# Designing a minibinder for a Phytophthora GCR1-like domain

The target is a transcription activator GCR1-like domain-containing protein from Phytophthora.

Target sequence: MSRRVSTVHELWTEWHHGLASQPSIEYLVETFGTKWRASSKEAKFFSRRRCVINHVRRLVNGGLSVEGAIDRADSERGNKSIDSYSKWLRSKQTS

Starting binder sequence: PSLRERAKEKLEKLINLIKRKLDQGVDIYPYAAVSFSFHQDIERAGRISKEEFEKAQEQIREWLKKFKDDPEFRALVIEVGRAWIAAVLAN

Modelled complex:
């Protein structure tokens, strides 16, 4: 997983299409299951990314276009990293 | 089976080798980039432009250089590449 992903737009591309010549995360999950992210560090990166992706999906299910949901999530994120934004989203779910 | 289906069968052999490397603890990200690219190329085999076809063939040559120290993987890259080219040329 890329260490350079900083926006929800970039993350959405990484997840569904792959960045540059890298495989998409979706392809890795479908083809290689969970083992490709066996280290605790890679597992945490994946979990945090999935949290943000699921949030965007919830916004789409609530009526926003995909592009609109990405824009809204990026606005909510502001200047937070993807990691920090995911932690904020998780705190909303457990409170 | 169609030539496209035969290419998919060869790709499955390459994916199975990558899975063995994964079980051995190898960082498979560089290998998965190859299988992902072949997956996409096989899906578009009936609709690929001449420019896209030439670019994808050049990419295969780059992989053969990149993986020169892994002859088992290189052999499967060649196998999938030949099957994919045959599928493209049959359309």
């Amino acid at each position: 997983m890329s260490r350079r992903v900083s926006t929800v737009h970039e993350l959405w591309t990484e997840w569904h299409h792959g960045l540059a010549s890298q495989p998409s995360i979706e392809y890795l999950v479908e083809t290689f299951g969970t083992k490709w992210r066996a280290s605790s560090k890679e597992a945490k990166f994946f979990s945090r990314r999935r949290c943000v992706i699921n949030h965007v999906r919830r916004l789409v299910n609530g009526g926003l276009s995909v592009e609109g949901a990405i824009d809204r999530a990026d606005s909510e994120r502001g200047n937070k990293s993807i990691d920090s934004y995911s932690k904020w989203l998780r705190s909303k779910q457990t409170s | 089976p169609s030539l496209r289906e035969r290419a998919k069968e060869k790709l499955e052999k390459l994916i199975n080798l990558i899975k063995r490397k994964l079980d051995q603890g190898v960082d498979i990200y560089p290998y998965a980039a190859v299988s992902f690219s072949f997956h996409q190329d096989i899906e578009r085999a009936g609709r690929i432009s001449k420019e896209e076809f030439e670019k994808a063939q050049e990419q295969i040559r780059e992989w053969l250089k990149k993986f020169k120290d892994d002859p088992e993987f290189r052999a499967l890259v060649i196998e999938v590449g030949r099957a994919w080219i045959a599928a493209v040329l049959a359309n």

Every structure and outcome here is a computed prediction, and none rests on a binding measurement.

## Trial 1

Q: Tyr29, in the binder's second helix, hydrogen-bonds to the backbone of target Met1 and lies against target Pro23, Leu28 and Trp36. Does tryptophan in place of Tyr29 make a weaker binder?

A: Not weaker, just about equivalent in the prediction. Tryptophan loses the hydrogen bond but keeps the packing and extends it to target Met1 and Gln22, which may offset the loss. The starting design remains the parent sequence, the best so far and the basis for the next mutation.

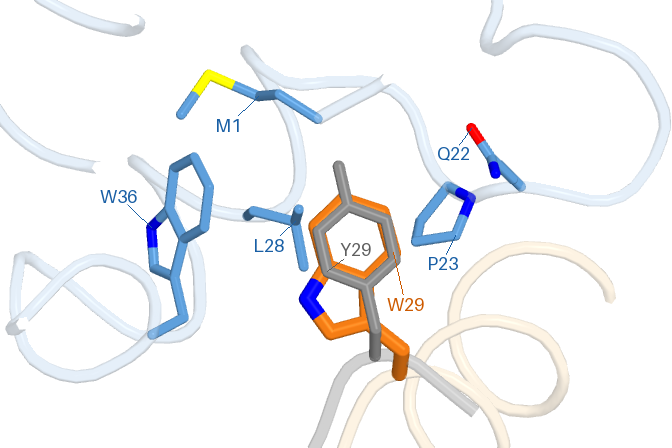
Tryptophan (orange) in place of binder Tyr29 (gray), with target Met1, Gln22, Pro23, Leu28 and Trp36 (blue). These views use one predicted model apiece and draw its polar contacts as dashes; the discussion ignores those that don't recur across predictions.

## Trial 2

Q: Asp23, in the binder's first helix, forms a salt bridge with target Lys35. Is lysine in place of Asp23 likely to make the binder stickier?

A: No, it is predicted to be less sticky. Lysine finds no lasting partner. Binder Tyr29 also loses its hydrogen bond, although binder Ile15 gains contact with target Phe32. Trading an attractive charge pair for two positive charges probably explains the decline. Asp23 stays.

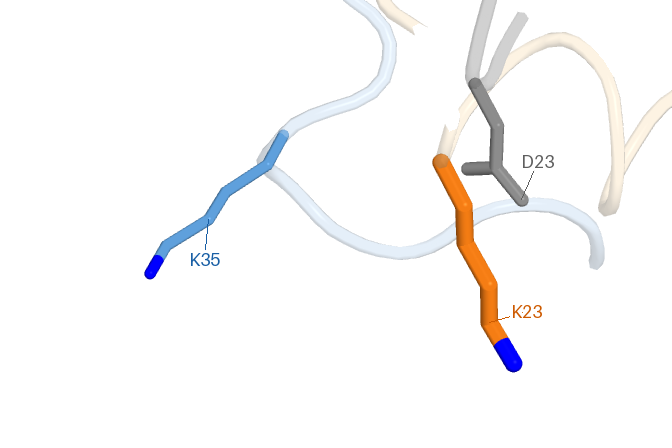
Lysine in place of binder Asp23, with target Lys35.

## Trial 3

Q: Ala33, in the binder's second helix, only grazes target Ser21 and Pro23. What does tyrosine in place of Ala33 do to the strength of the complex?

A: It strengthens the modelled complex. Tyrosine rests against the target loop at Ser21, Gln22 and Pro23, so its ring seems to cover surface that alanine's methyl group can hardly reach. This variant becomes the parent sequence.

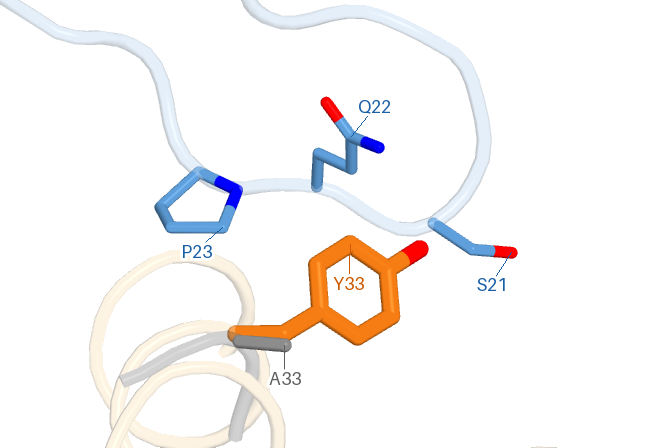
Tyrosine in place of binder Ala33, with target Ser21, Gln22 and Pro23.

## Trial 4

Q: Phe36, further along the binder's second helix, sits against target Pro23, Ser24 and Tyr27. Would you expect glutamate in place of Phe36 to destabilise the complex?

A: No, the complex is predicted to be more stable. Glutamate packs against target Ser24 and Tyr27 and hydrogen-bonds to both the backbone and side chain of Ser24. A slender, flexible residue may suit this partly polar spot better than a rigid ring.

Other contacts shift too. Binder Ile15, Tyr29 and Ala32 gain target Phe32, Gln22 and Pro23 respectively, while binder Tyr33 leaves target Pro23 and binder His39 leaves target Tyr27. The parent sequence now carries both Tyr33 and Glu36.

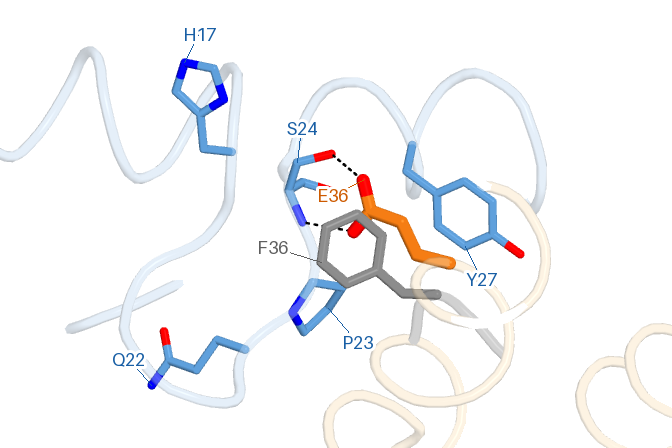
Glutamate in place of binder Phe36, with target Gln22, Pro23, Ser24 and Tyr27.

## Trial 5

Q: Ala32, in the binder's second helix, touches target Pro23 and Phe32. Could you tell me whether tryptophan in place of Ala32 weakens binding?

A: Yes, predicted binding is far weaker. No reliable bound arrangement emerges, so there are no new contacts to read. A space that suits a methyl group probably cannot hold a double ring. Ala32 is kept.

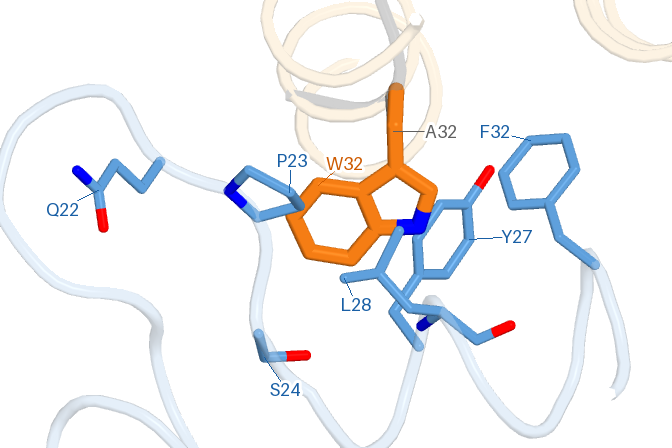
Tryptophan in place of binder Ala32, laid onto the parent's pose, with target Pro23, Tyr27, Leu28 and Phe32.

## Trial 6

Q: Is methionine in place of binder Ala32, the small residue against target Pro23 and Phe32, likely to give a stickier binder?

A: No, it is expected to be much less sticky, and its placement on the target is uncertain. Methionine is hydrophobic and can bend, yet even this side chain appears too large for the site. The parent sequence is unchanged.

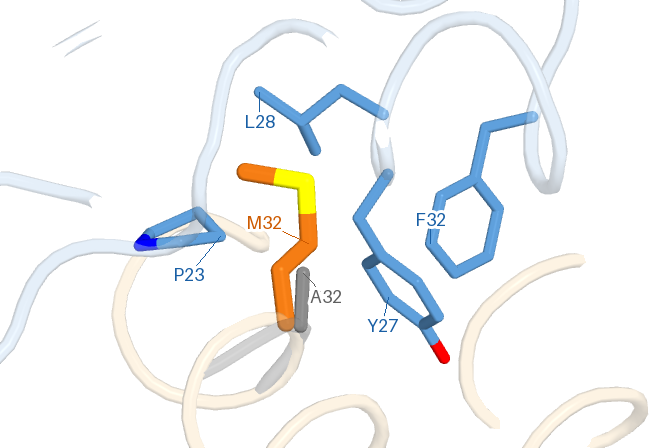
Methionine in place of binder Ala32, laid onto the parent's pose, with target Pro23, Tyr27, Leu28 and Phe32.

## Trial 7

Q: Binder Glu36 hydrogen-bonds to target Ser24 and packs against it and target Tyr27. How does tryptophan in place of Glu36 affect the strength of the complex?

A: It greatly weakens the predicted complex. Tryptophan touches target Gln22, Pro23 and Tyr27 but gives up Ser24. Binder Ile15, Tyr29 and Ala32 also lose their packing with target Phe32, Met1 and Pro23 respectively, suggesting that the bulky ring disturbs the wider fit. Glu36 stays.

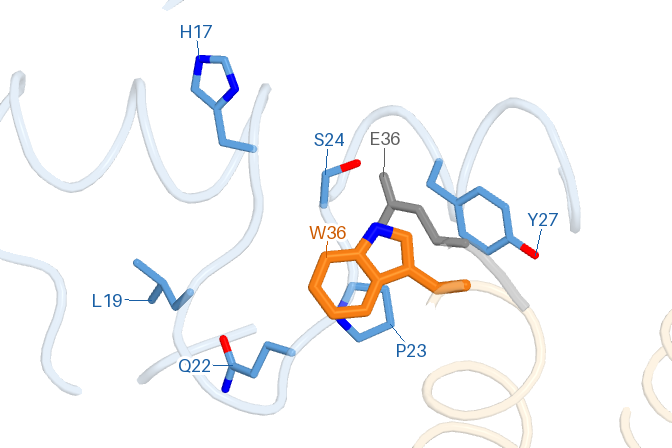
Tryptophan in place of binder Glu36, with target Gln22, Pro23, Ser24 and Tyr27.

## Trial 8

Q: Ile15, in the binder's first helix, contacts target Thr31 and Phe32. Would you expect valine in place of Ile15 to destabilise the complex?

A: No, computed stability stays about the same. The shorter valine lets go of target Thr31 but still meets Phe32, so the Thr31 contact seems to add little. With no clear gain, the parent sequence retains Ile15.

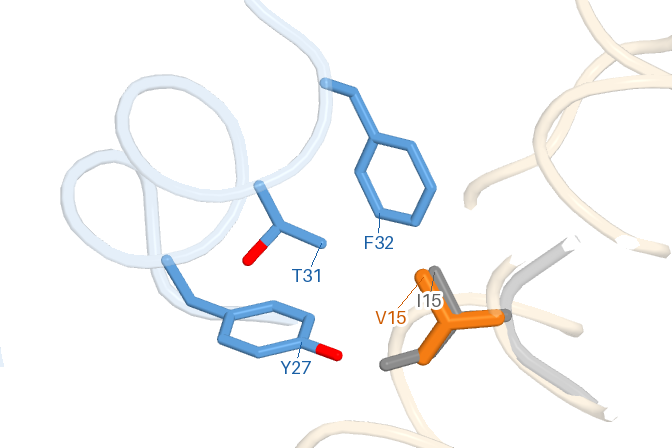
Valine in place of binder Ile15, with target Tyr27, Thr31 and Phe32.

## Trial 9

Q: Binder Ala32 rests on target Pro23 and Phe32. Might glutamate in place of Ala32 make a weaker binder?

A: Yes, a far weaker one by prediction, with no dependable binding position. Glutamate adds bulk, as tryptophan and methionine do, and may also bury a charge among nonpolar side chains. The mutation is dropped.

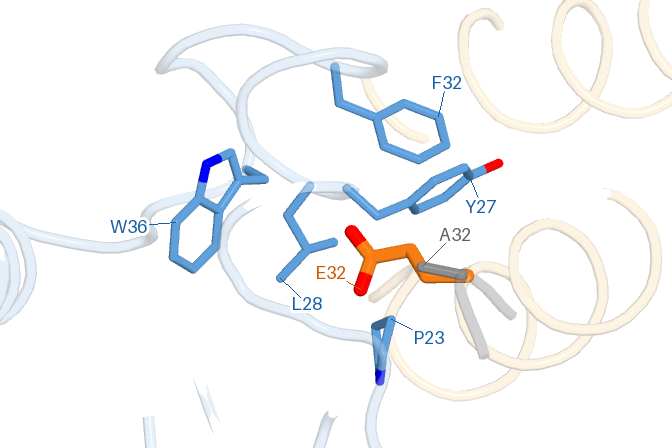
Glutamate in place of binder Ala32, with target Pro23, Tyr27, Leu28, Phe32 and Trp36.

## Trial 10

Q: Ile28, in the binder's second helix, leans on target Phe32. Is arginine in place of Ile28 likely to make the binder stickier?

A: No, it is likely to be far less sticky, and the model offers no trustworthy complex. Arginine can pair with aromatic rings, but here its length and charge probably disrupt the hydrophobic cluster around target Phe32. Ile28 remains.

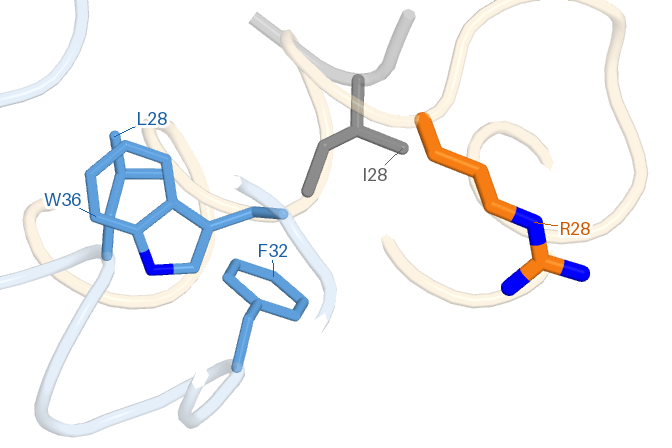
Arginine in place of binder Ile28, laid onto the parent's pose, with target Leu28, Phe32 and Trp36.

## Trial 11

Q: Binder Glu36 reaches target Ser24 and Tyr27, hydrogen-bonding to the serine. What does isoleucine in place of Glu36 do to the strength of the complex?

A: It sharply weakens the modelled complex. Isoleucine touches only target Tyr27. It is shorter and branches close to the backbone, which may keep it from extending toward Ser24. The parent sequence keeps Glu36.

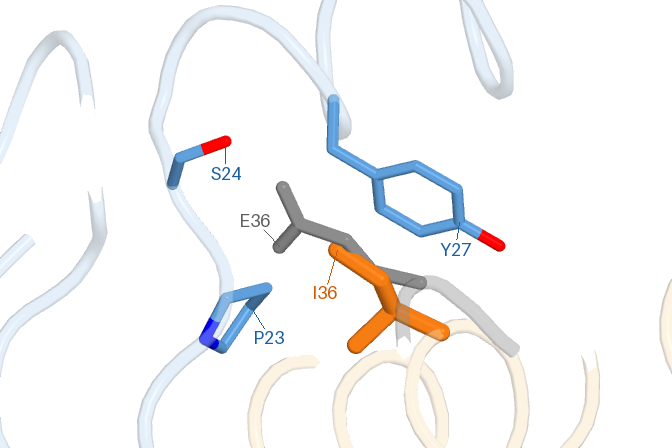
Isoleucine in place of binder Glu36, with target Pro23, Ser24 and Tyr27.

## Trial 12

Q: Leu22, in the binder's first helix, nestles against target Phe32, Lys35 and Trp36. Would you expect glycine in place of Leu22 to destabilise the complex?

A: Yes, the complex is likely destabilised. Glycine makes no persistent contact with the target, and binder Tyr29 slips off target Gln22. Lost hydrophobic packing is the probable cause, and glycine may also loosen the helix. Leu22 is kept.

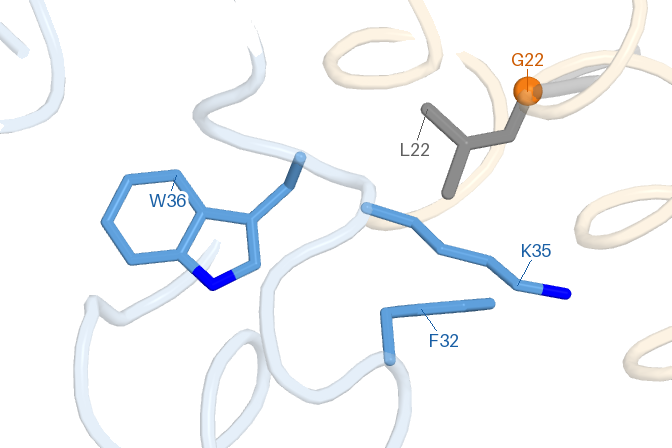
Glycine in place of binder Leu22, with target Phe32, Lys35 and Trp36.

## Trial 13

Q: Binder Tyr29 now packs against target Met1, Gln22, Pro23, Leu28 and Trp36, and hydrogen-bonds to the Met1 backbone. Does isoleucine in place of Tyr29 make a weaker binder?

A: Yes, it is predicted to be much weaker, with no convincing placement on the target. Tryptophan is tolerated in the starting design without that hydrogen bond, so what isoleucine lacks is more likely the breadth and reach of an aromatic ring. Tyr29 stays.

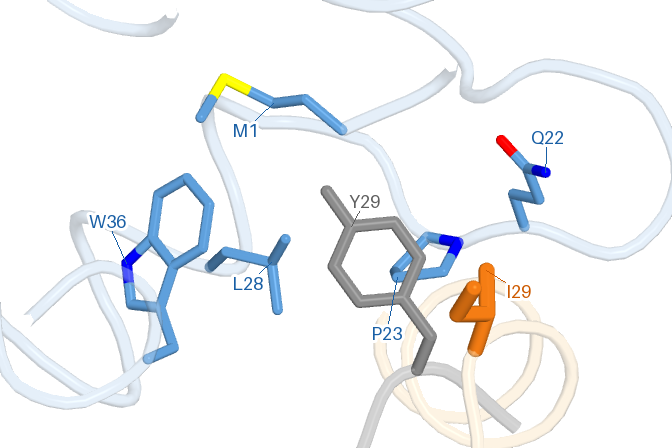
Isoleucine in place of binder Tyr29, laid onto the parent's pose, with target Met1, Gln22, Pro23, Leu28 and Trp36.

## Trial 14

Q: Binder Glu36 combines hydrogen bonds to target Ser24 with packing on target Ser24 and Tyr27. Is methionine in place of Glu36 likely to make the binder stickier?

A: No, predicted binding is about unchanged. Methionine lies along target Pro23, Ser24 and Tyr27 without the hydrogen bonds, so neither those bonds nor the charge appears essential. Both residues are long and flexible, and that shared shape may be what counts. The parent sequence stands.

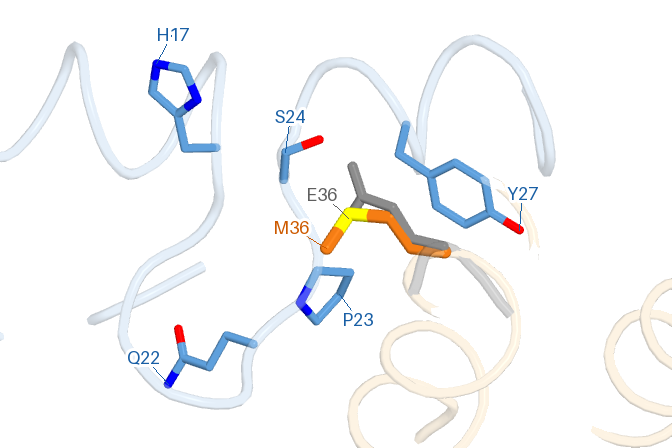
Methionine in place of binder Glu36, with target Gln22, Pro23, Ser24 and Tyr27.

## Trial 15

Q: Binder Glu36 touches target Tyr27 and bonds to both the backbone and side chain of target Ser24. What does aspartate in place of Glu36 do to the complex?

A: It weakens the predicted complex. Aspartate keeps the backbone hydrogen bond and the Tyr27 contact, but neither packs against Ser24 nor bonds to its side chain. The charge is the same, so shorter reach is the likely reason. Glu36 remains.

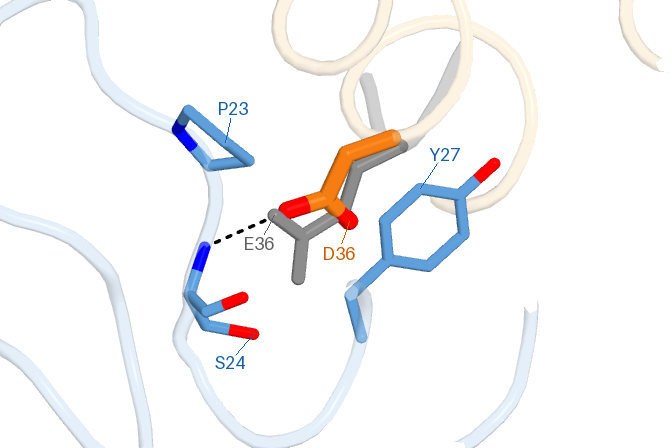
Aspartate in place of binder Glu36, with target Pro23, Ser24 and Tyr27.

## Trial 16

Q: Lys19, in the binder's first helix, lies against target Phe32. Would you expect phenylalanine in place of Lys19 to destabilise the complex?

A: Yes, severely in the prediction, which yields no credible bound structure. The contacts do not explain why. Possibly lysine's flexible carbon chain can follow the target's ring while leaving its charge in water, whereas a second ring crowds the site. Lys19 is retained.

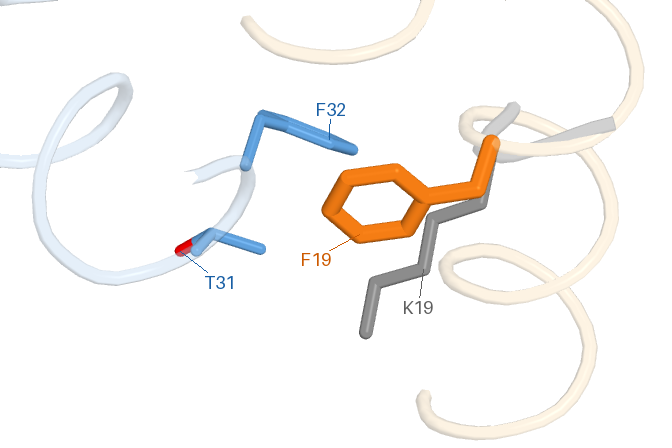
Phenylalanine in place of binder Lys19, laid onto the parent's pose, with target Thr31 and Phe32.

## Trial 17

Q: Binder Leu22 spans target Phe32, Lys35 and Trp36. Could you tell me whether alanine in place of Leu22 weakens binding?

A: Yes, modelled binding is weaker. Alanine keeps target Lys35 but reaches neither aromatic residue. Since alanine favors helices and still falls short, the missing hydrophobic bulk best explains both this result and the one with glycine. Leu22 stays.

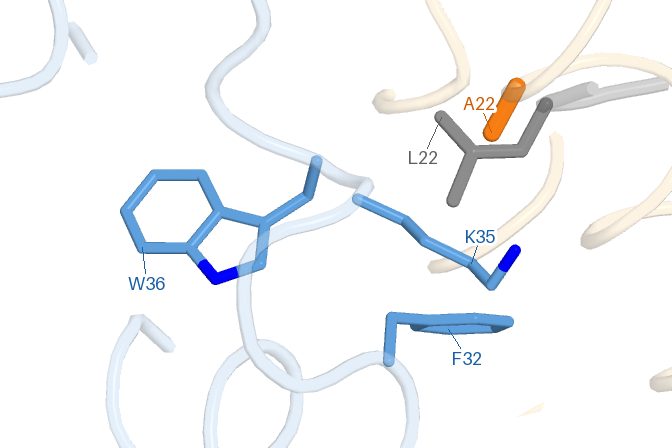
Alanine in place of binder Leu22, with target Phe32, Lys35 and Trp36.

## Trial 18

Q: Binder Ala32 meets target Pro23 and Phe32 from within the second helix. Is proline in place of Ala32 likely to make the binder stickier?

A: No, it is expected to be far less sticky, and how it would sit on the target is unclear. Proline is compact, but it lacks the backbone hydrogen that a helix needs and may distort this central stretch of the binding face. Ala32 is kept.

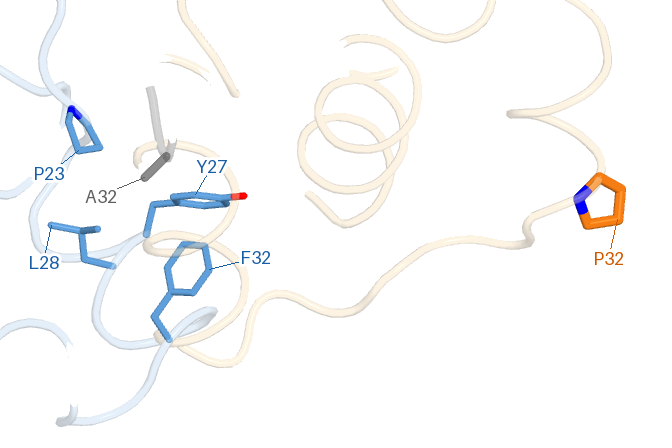
Proline in place of binder Ala32, laid onto the parent's pose, with target Pro23, Tyr27, Leu28 and Phe32.

## Trial 19

Q: Binder Glu36 hydrogen-bonds to target Ser24 and rests against target Ser24 and Tyr27. What does leucine in place of Glu36 do to the strength of the complex?

A: It weakens the computed complex. Leucine contacts target Pro23 and Tyr27 but misses Ser24. Being hydrophobic like methionine is apparently not enough, perhaps because leucine's shorter, forked side chain cannot lie the same way. The parent sequence is unchanged.

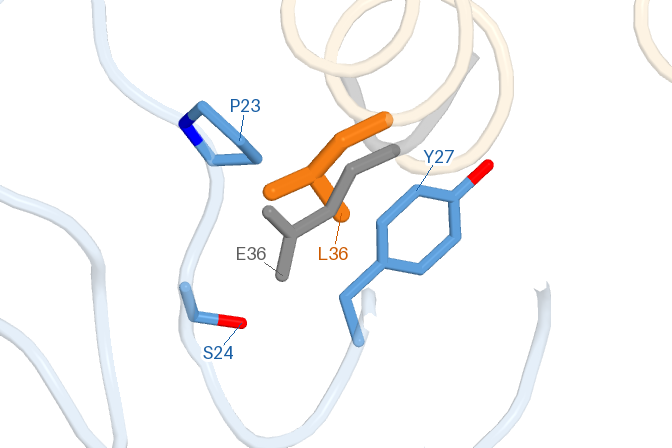
Leucine in place of binder Glu36, with target Pro23, Ser24 and Tyr27.

## The best design

The best design comes from trial 4 and carries tyrosine in place of Ala33 and glutamate in place of Phe36. It is predicted to bind far better than the starting design, and its interface is modelled with confidence.

Final binder sequence: PSLRERAKEKLEKLINLIKRKLDQGVDIYPYAYVSESFHQDIERAGRISKEEFEKAQEQIREWLKKFKDDPEFRALVIEVGRAWIAAVLAN

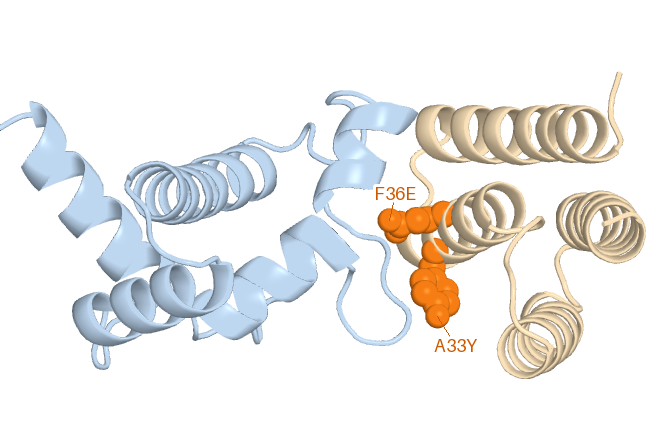
The whole final complex, with the target in pale blue, the binder in pale orange and the side chains that differ from the start as orange spheres.

## What this target wants from a binder

The predictions favor close nonpolar packing around target Phe32, supplied by binder Ile15, Ile18, Lys19, Leu22, Ile28 and Ala32. Valine serves about as well at binder position 15, but position 22 needs enough bulk to reach target Phe32 and Trp36. Nearby, an acid at binder position 23 pairs with target Lys35.

Along the target loop from Ser21 to Ser24, they favor a large aromatic residue at binder position 29, tyrosine at 33, and a long, flexible side chain at 36, either glutamate or methionine, that reaches target Ser24 and Tyr27. Binder Ser35 also hydrogen-bonds to target Tyr27, though, like binder Ile18, it goes untested.

On the binder, the predictions argue against bulk or proline at 32, phenylalanine at 19, very small residues at 22, lysine at 23, arginine at 28, isoleucine at 29, and aromatic, short or branched hydrophobic side chains at 36.